The starting design was a 67-residue helical minibinder set against interferon a3-like from the fish Simochromis diagramma. It lay with its first and third helices on the target's helical surface, while its tail reached along a target loop.

Target sequence: MPLQDEDKLAFIVQILEEVAALFEEHRSSAPWEENTVENFLNIVNKQAEELRSCIGSHSYTTQKVQRRTEMYFKRLSNEILKKNGYSAEAWETIRNITKDHLSQCGFLVNSLGNAH

Starting design: NKIIESILSSLKYAYTKGGPETRKIAKEFLEKVKELEKNGKSDEEVLKVFLKFLLFLFDQLDKDKKN

Here is the predicted structure of the unmutated complex.
Amino acid sequence: MPLQDEDKLAFIVQILEEVAALFEEHRSSAPWEENTVENFLNIVNKQAEELRSCIGSHSYTTQKVQRRTEMYFKRLSNEILKKNGYSAEAWETIRNITKDHLSQCGFLVNSLGNAH
Amino acid sequence: NKIIESILSSLKYAYTKGGPETRKIAKEFLEKVKELEKNGKSDEEVLKVFLKFLLFLFDQLDKDKKN
Repeated sequence: MPLQDEDKLAFIVQILEEVAALFEEHRSSAPWEENTVENFLNIVNKQAEELRSCIGSHSYTTQKVQRRTEMYFKRLSNEILKKNGYSAEAWETIRNITKDHLSQCGFLVNSLGNAH
Repeated sequence: NKIIESILSSLKYAYTKGGPETRKIAKEFLEKVKELEKNGKSDEEVLKVFLKFLLFLFDQLDKDKKN
């Protein structure tokens, strides 16, 4: 596997882990059927775990990228969910924002992979 | 290929454990990933297909609201 693909993998794994943690927070307050949320989280967590096991010793996101991603998801938790009392509307905002973020991850992975 | 196998494993899990709509979508994406593998497509292309599958899962959440 090319080294560039392992760096993309590490970034994707971090995103999956952060999404799972975000949706796990007070998830009983979410407006969606509990079985559907459970299935969503199980799939995301399974993929993150399996992809994490594929990462070689030379595959890193930089500390800056890792910290920026962590801060981004902490802001979503604090400023959208917690600040709005974990309302159904806040959860729907979170779902839309995180969906858009994941949609953009494909473009970032492609552009970084093509740099060489 | 470890990345393709991990994605196939996750899609198989969704096909086995998902609700009716998730199982249908997982089957379609499972077949798509197998075709990409057969045609020698890159891990990057397969990862992008899996990300599309996750986008469908986000939409499925919106369809399954609580009472």

On binder helix 3, Leu57, Phe58 and Leu61 covered a hydrophobic patch around target Phe40, and Asp59 and Asp62 paired with target Lys99 and Arg95. Helix 1 made polar contacts around target Gln47. Every structure and outcome here came from a prediction model, and binding was never measured. Each variant was built on the best design so far, the baseline.

## Variant 1: positions 3 and 59

p.Ile3Val/p.Asp59Gly was predicted to diminish binding. Binder residue 3 shifted from target Leu9 to Cys54, and Gly59 gave up the salt bridge to target Lys99. Glycine also tends to destabilize helices, so position 59 seemed the likelier cause.

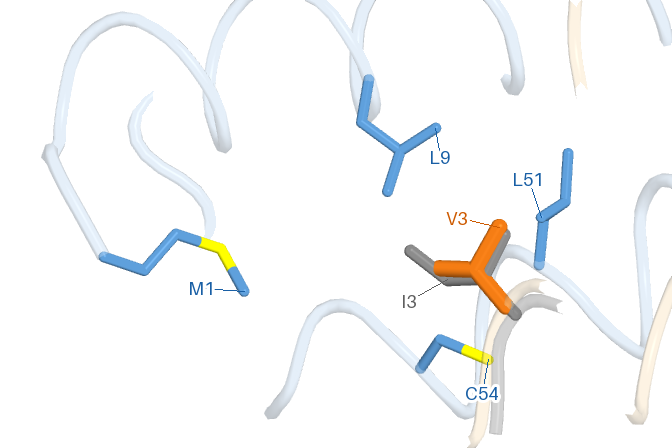
The p.Ile3Val site near target Leu9 and Cys54, with the old side chain gray, the new one orange and target residues blue. The close-ups each come from a single predicted structure, whose polar contacts are dashed; the discussion ignores those that don't recur across predictions.

## Variant 2: positions 7 and 65

p.Ile7Ser/p.Lys65Trp made a far poorer predicted binder. Binder residue 7 only grazed the target in either form. Trp65 surrendered a salt bridge to target Glu92 for little in return, and binder Lys66 lost its own to target Glu34, suggesting a less secure tail.

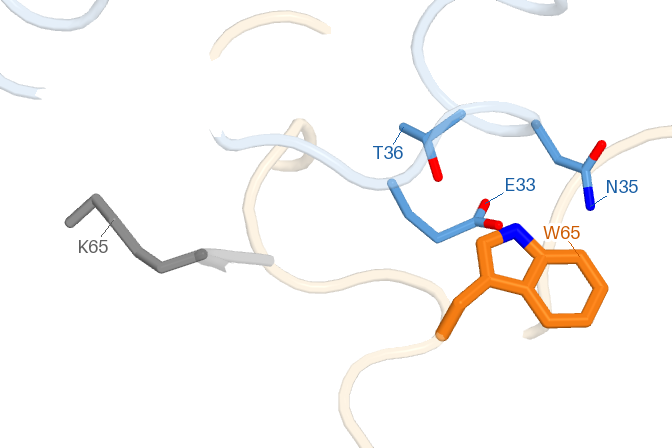
p.Lys65Trp near target Glu33, Asn35 and Thr36, with the old binder laid onto the new pose.

## Variant 3: positions 19 and 44

p.Gly19Thr/p.Glu44Lys was predicted to boost binding and became the baseline. Binder Glu44 had sat near the like-charged target Asp5. Lysine removed that repulsion and hydrogen-bonded to the backbone of target Asn110 and Leu112, while binder Thr19 settled against target Asn39. Either mutation could have helped.

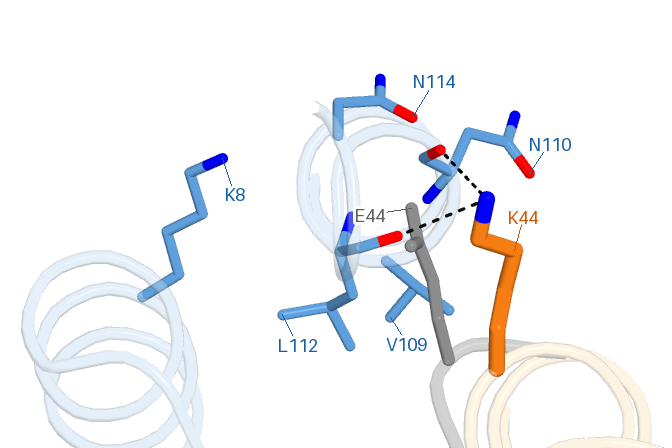
p.Glu44Lys with target Val109, Asn110 and Leu112.

## Variant 4: positions 10 and 48

Predicted binding fell sharply with p.Ser10Tyr/p.Lys48Ile. The binder's new tyrosine rested on target Ile43 and Gln47 but lacked serine's hydrogen bond to the latter. Binder residue 48 stayed against target Val109. A rigid ring may have suited this partly polar site badly.

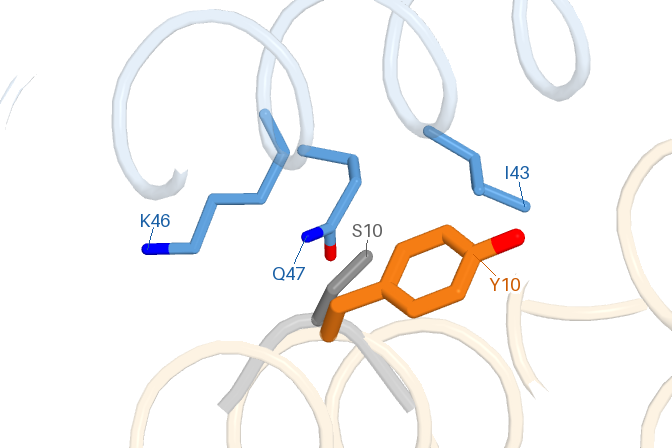
p.Ser10Tyr with target Ile43, Lys46 and Gln47.

## Variant 5: positions 59 and 66

p.Asp59Ser/p.Lys66Arg was a poorer predicted binder. Binder Arg66 added hydrogen bonds to the target loop and a salt bridge to target Glu34, but Ser59 let go of target Lys99, and binder Leu55 slipped off it too. Again, losing the acid at 59 accompanied a setback.

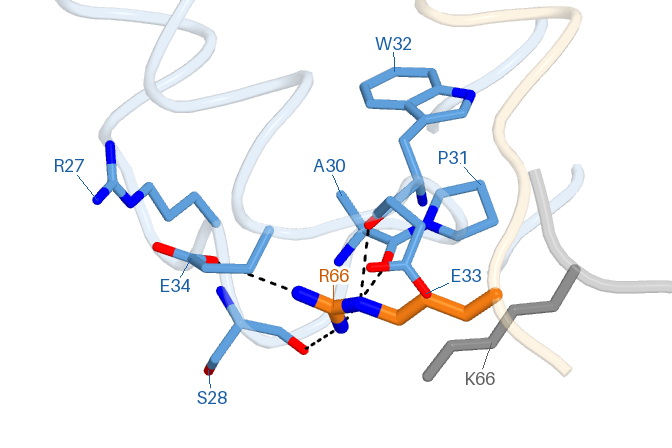
p.Lys66Arg beside target Ser28, Ala30, Trp32 and Glu34.

## Variant 6: positions 47 and 51

p.Leu47Tyr/p.Leu51Phe was predicted to diminish binding. Binder residue 47 moved from target Val109 to Leu112, while Phe51 spread over target Ser103 and Gly106. Binder Lys44 lost its hydrogen bond to target Leu112, hinting that the added bulk displaced it.

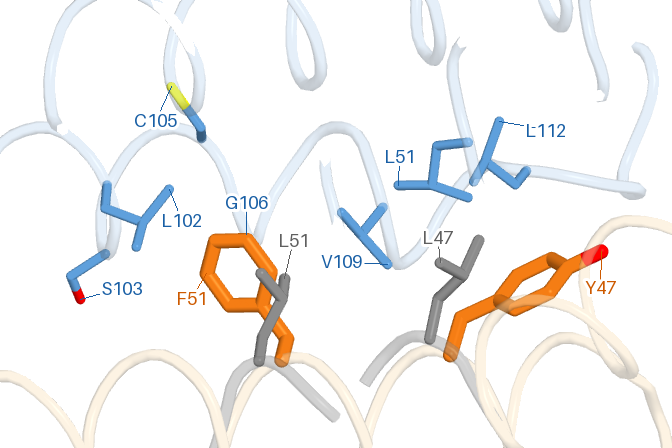
p.Leu47Tyr/p.Leu51Phe with target Leu102, Val109 and Leu112.

## Variant 7: positions 7, 14 and 51

With p.Ile7Val/p.Ala14Gly/p.Leu51Phe, predicted binding was essentially unchanged, and the baseline stayed. Binder Phe51 now reached target Ile12 and Leu16, Gly14 drew back from target Ile43, and Val7 remained peripheral. Since phenylalanine was tolerated here, Tyr47 became the stronger suspect in the previous variant.

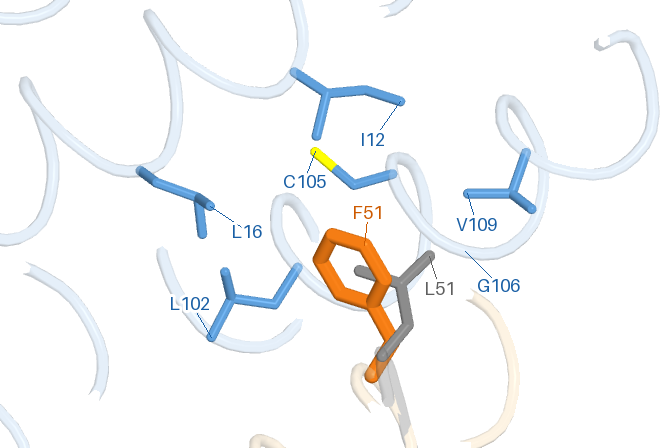
p.Leu51Phe with target Ile12, Leu16, Cys105 and Val109.

## Variant 8: positions 48, 59 and 64

p.Lys48Arg/p.Asp59Glu/p.Asp64Gln was a comparable predicted binder and was not adopted. Binder Arg48 hydrogen-bonded to target Asn110, and Gln64 traded a hydrogen bond with target Thr36 for a backbone one with Glu33. Binder Glu59 preserved the bridge to target Lys99, suggesting that either acid could serve.

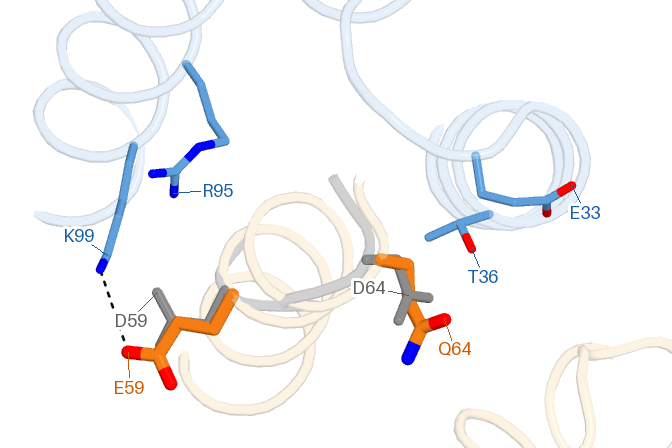
p.Asp59Glu/p.Asp64Gln with target Glu33, Thr36, Arg95 and Lys99.

## Variant 9: positions 14, 18 and 47

p.Ala14His/p.Gly18Arg/p.Leu47Phe was predicted to diminish binding greatly. Binder His14 and Arg18 both engaged target Asn39, and Phe47 reached target Ile12 and Leu51. However, binder Ser10 and Tyr13 lost packing on target Gln47 and Ile43, respectively, so the larger residues may have levered helix 1 out of place.

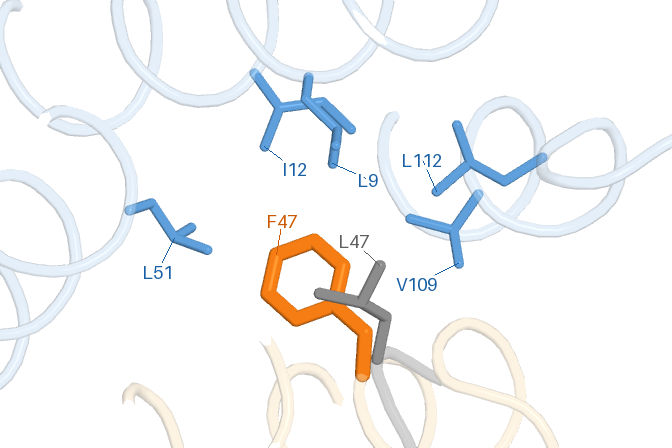
p.Leu47Phe with target Ile12, Leu51 and Val109.

## Variant 10: positions 13 and 55

p.Tyr13Val/p.Leu55Gln left predicted binding about level, so the baseline held. Of tyrosine's partners, binder Val13 retained only target Lys46. Binder Gln55 left target Leu102 but hydrogen-bonded to the backbone of Lys99, suggesting that this edge of the patch could accept a polar residue.

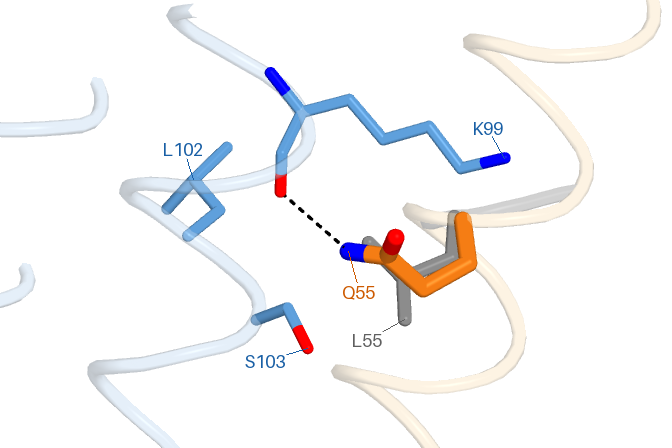
p.Leu55Gln with target Lys99, Leu102 and Ser103.

## Variant 11: positions 17 and 57

Neither a better nor a poorer predicted binder, p.Lys17His/p.Leu57Ala was set aside. Binder His17 found no lasting partner, and Ala57 largely withdrew from target Phe40 and Ile43. Binder Leu54 and Phe53 moved onto those residues, possibly compensating.

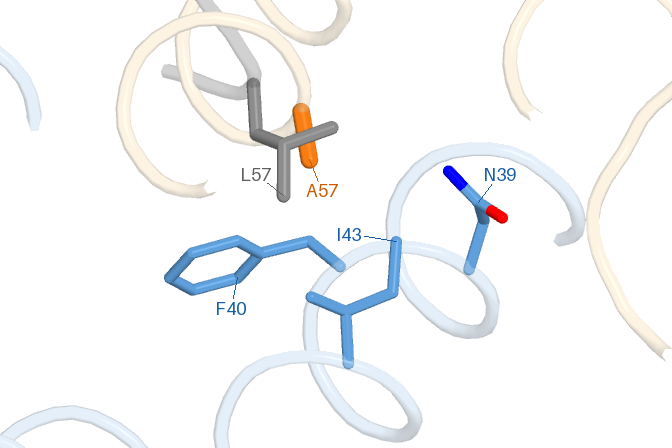
p.Leu57Ala with target Asn39, Phe40 and Ile43.

## Variant 12: positions 51 and 61

p.Leu51Ile/p.Leu61Glu was a much poorer predicted binder. Binder Leu61 had nestled among target Phe23, Trp32, Val37 and Phe40. Glutamate lost Phe23 and Val37 and brought a charge into greasy surroundings, which was probably costly. Binder Ile51 also lost target Leu102 and Val109.

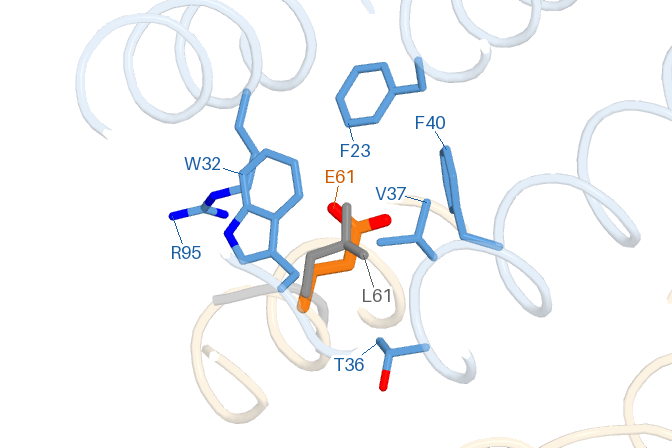
p.Leu61Glu with target Phe23, Trp32, Val37 and Phe40.

## Variant 13: positions 51, 53 and 57

A steep drop in predicted binding followed p.Leu51Glu/p.Phe53Tyr/p.Leu57Lys. Binder Glu51 abandoned leucine's hydrophobic partners, and Lys57 lay across target Phe40, Ile43 and Val44. Binder Tyr53 and Lys57 both met target Gln47, which lost its hydrogen bonds to helix 1. Placing charges on this nonpolar surface was a plausible cause.

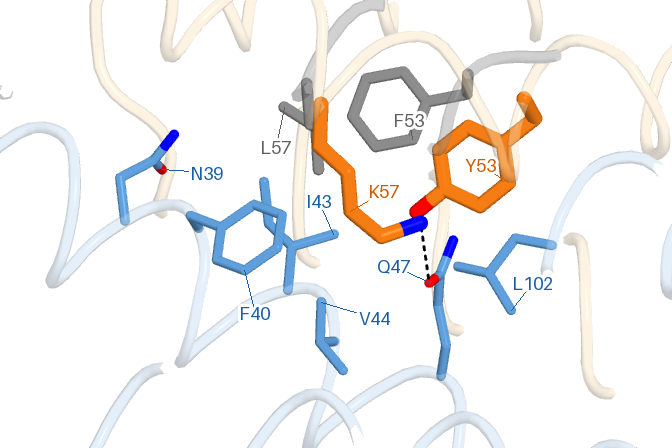
p.Phe53Tyr/p.Leu57Lys with target Phe40, Ile43, Val44 and Gln47.

## Variant 14: positions 10, 31 and 64

p.Ser10Arg/p.Glu31Lys/p.Asp64Asn was a better predicted binder and replaced the baseline. Binder Arg10 stretched over target Ile43, Lys46 and Gln47 and hydrogen-bonded to Asn42, offering a flexible reach that tyrosine lacked. Binder Asn64 shed a negative charge beside target Glu33 and paired with its backbone, while Lys31 stayed clear of the interface. The mutations' individual contributions were unresolved.

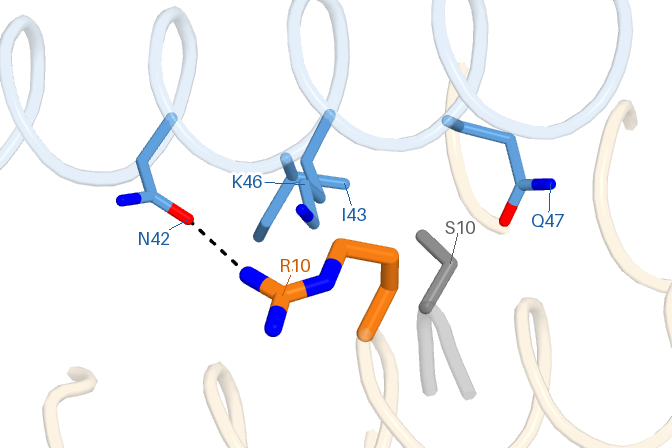
p.Ser10Arg with target Asn42, Ile43, Lys46 and Gln47.

## Variant 15: positions 54 and 61

p.Leu54Phe/p.Leu61Ile was predicted to diminish binding substantially. Binder Phe54 packed more closely on target Leu16, Ile43 and Val44, but Ile61 lost target Phe23, Val37 and Arg95, just as glutamate had. The pocket seemed to need leucine's shape as well as its hydrophobicity, although Phe54 could have contributed.

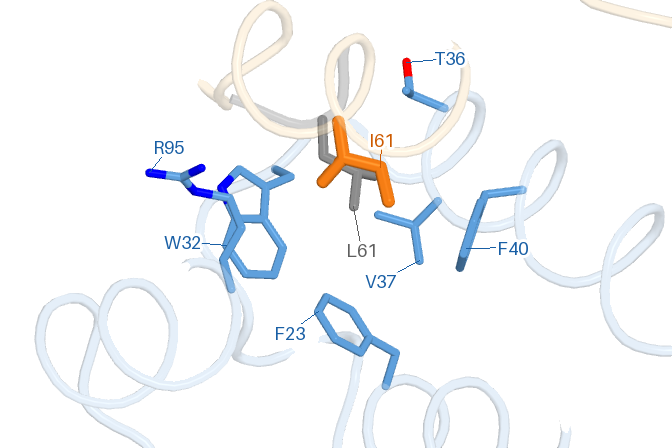
p.Leu61Ile with target Phe23, Trp32, Val37 and Phe40.

## Variant 16: positions 18, 58 and 66

p.Gly18Leu/p.Phe58Trp/p.Lys66Ala gave a far poorer predicted binder. Binder Trp58 reached target Val19 and hydrogen-bonded to Thr98, yet binder Leu57 and Leu61 lost target Phe40 and Phe23, respectively, perhaps through crowding. Binder Ala66 kept only a backbone bond to target Pro31, and Leu18 made no stable contact.

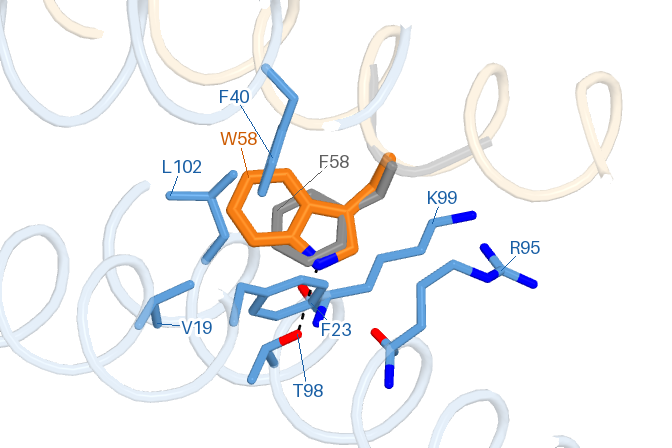
p.Phe58Trp with target Val19, Phe40, Arg95 and Thr98.

## Variant 17: positions 17 and 58

Predicted binding rose with p.Lys17Asn/p.Phe58Leu, which became the baseline. Binder Asn17 kept the backbone hydrogen bond to target Asn39. Binder Leu58 exchanged target Leu102 for Phe23, and Leu54 gained target Val44, though Leu61 lost target Phe40 and Arg95. The smaller residue at 58 may have seated helix 3 better, but it was not tested alone.

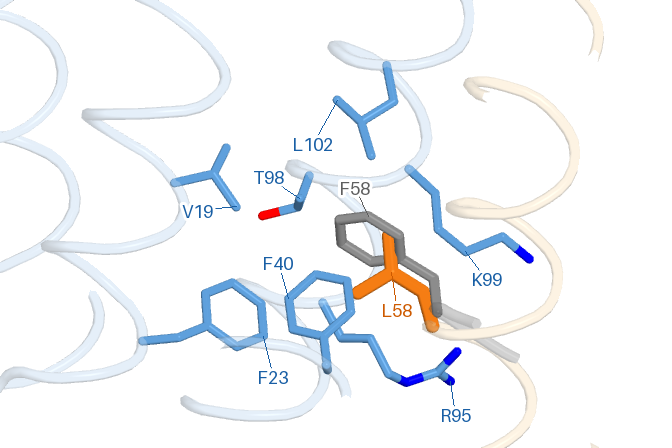
p.Phe58Leu with target Phe23, Phe40, Arg95 and Leu102.

## Variant 18: positions 2, 13 and 62

p.Lys2Arg/p.Tyr13Leu/p.Asp62Ala was predicted to diminish binding. Binder Arg2 gained a hydrogen bond to target Ser53, but Leu13 lost tyrosine's hold on target Asn39, Asn42 and Ile43, and Arg10 lost its bond to target Asn42. Binder Ala62 removed both a salt bridge to target Arg95 and a repulsion from Glu92.

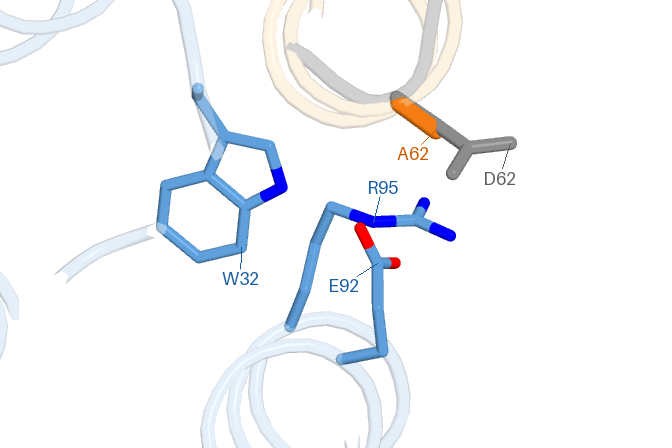
p.Asp62Ala with target Trp32, Glu92 and Arg95.

## Variant 19: positions 14 and 62

p.Ala14Gly/p.Asp62Ala made no appreciable difference to predicted binding and was not kept. Binder residue 14 remained marginal, and Ala62 still rested on target Arg95, the lost attraction perhaps offset by the lost repulsion. That pointed to binder position 13 or 2 in the previous setback, although valine at 13 had been tolerated on an earlier baseline.

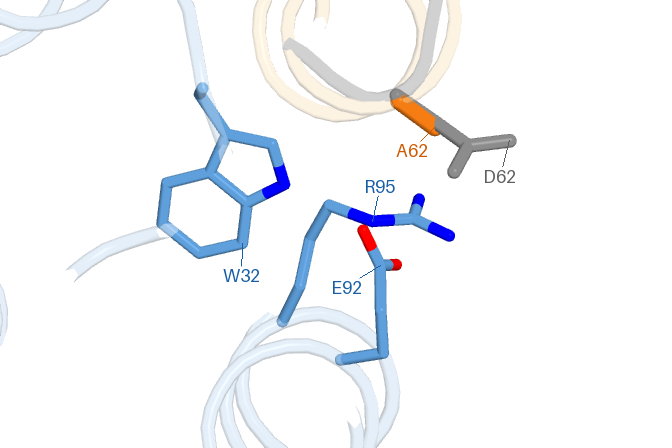
p.Asp62Ala in this variant, beside target Trp32, Glu92 and Arg95.

## The resulting design

The best design was variant 17, a far better predicted binder than the start, with a confidently modelled interface. It carried p.Ser10Arg/p.Lys17Asn/p.Gly19Thr/p.Glu31Lys/p.Glu44Lys/p.Phe58Leu/p.Asp64Asn.

Final sequence: NKIIESILSRLKYAYTNGTPETRKIAKEFLKKVKELEKNGKSDKEVLKVFLKFLLFLLDQLDKNKKN

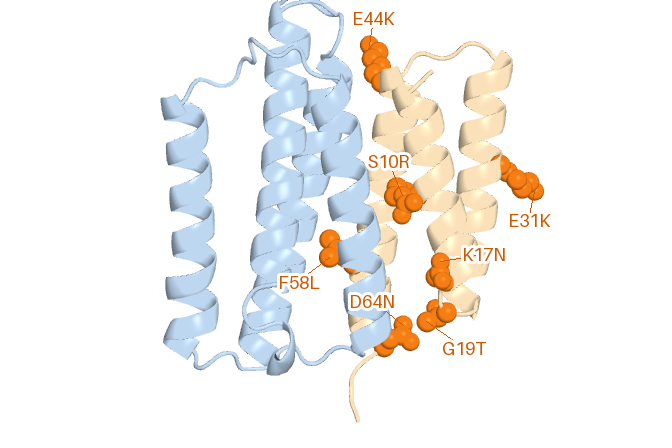
The final complex, with the target pale blue, the binder pale orange and side chains that differ from the start as orange spheres.

Because mutations always came in groups, the lessons were inferences. The predictions favored a hydrophobic helix 3, with leucines at binder positions 58 and 61 covering target Phe23, Trp32 and Phe40, and nonpolar residues at 47, 51 and 57. Around this core, they favored an acid at binder 59 for target Lys99, lysine at 44 for the backbone near target Leu112, and arginine at 10 for the stretch from target Asn42 to Gln47. In the binder's tail, they favored a neutral amide at 64 and lysines at 65 and 66, facing target Glu92 and the Pro31 loop.

Binder positions 55 and 62 looked forgiving. The predictions argued against charges at 51, 57 or 61, isoleucine at 61, tryptophan at 58 or 65, aromatic rings at 10 or 47, and large replacements for Gly18. Extra bulk often made new contacts while disturbing existing ones, so the models favored side chains that fitted without displacing their neighbors.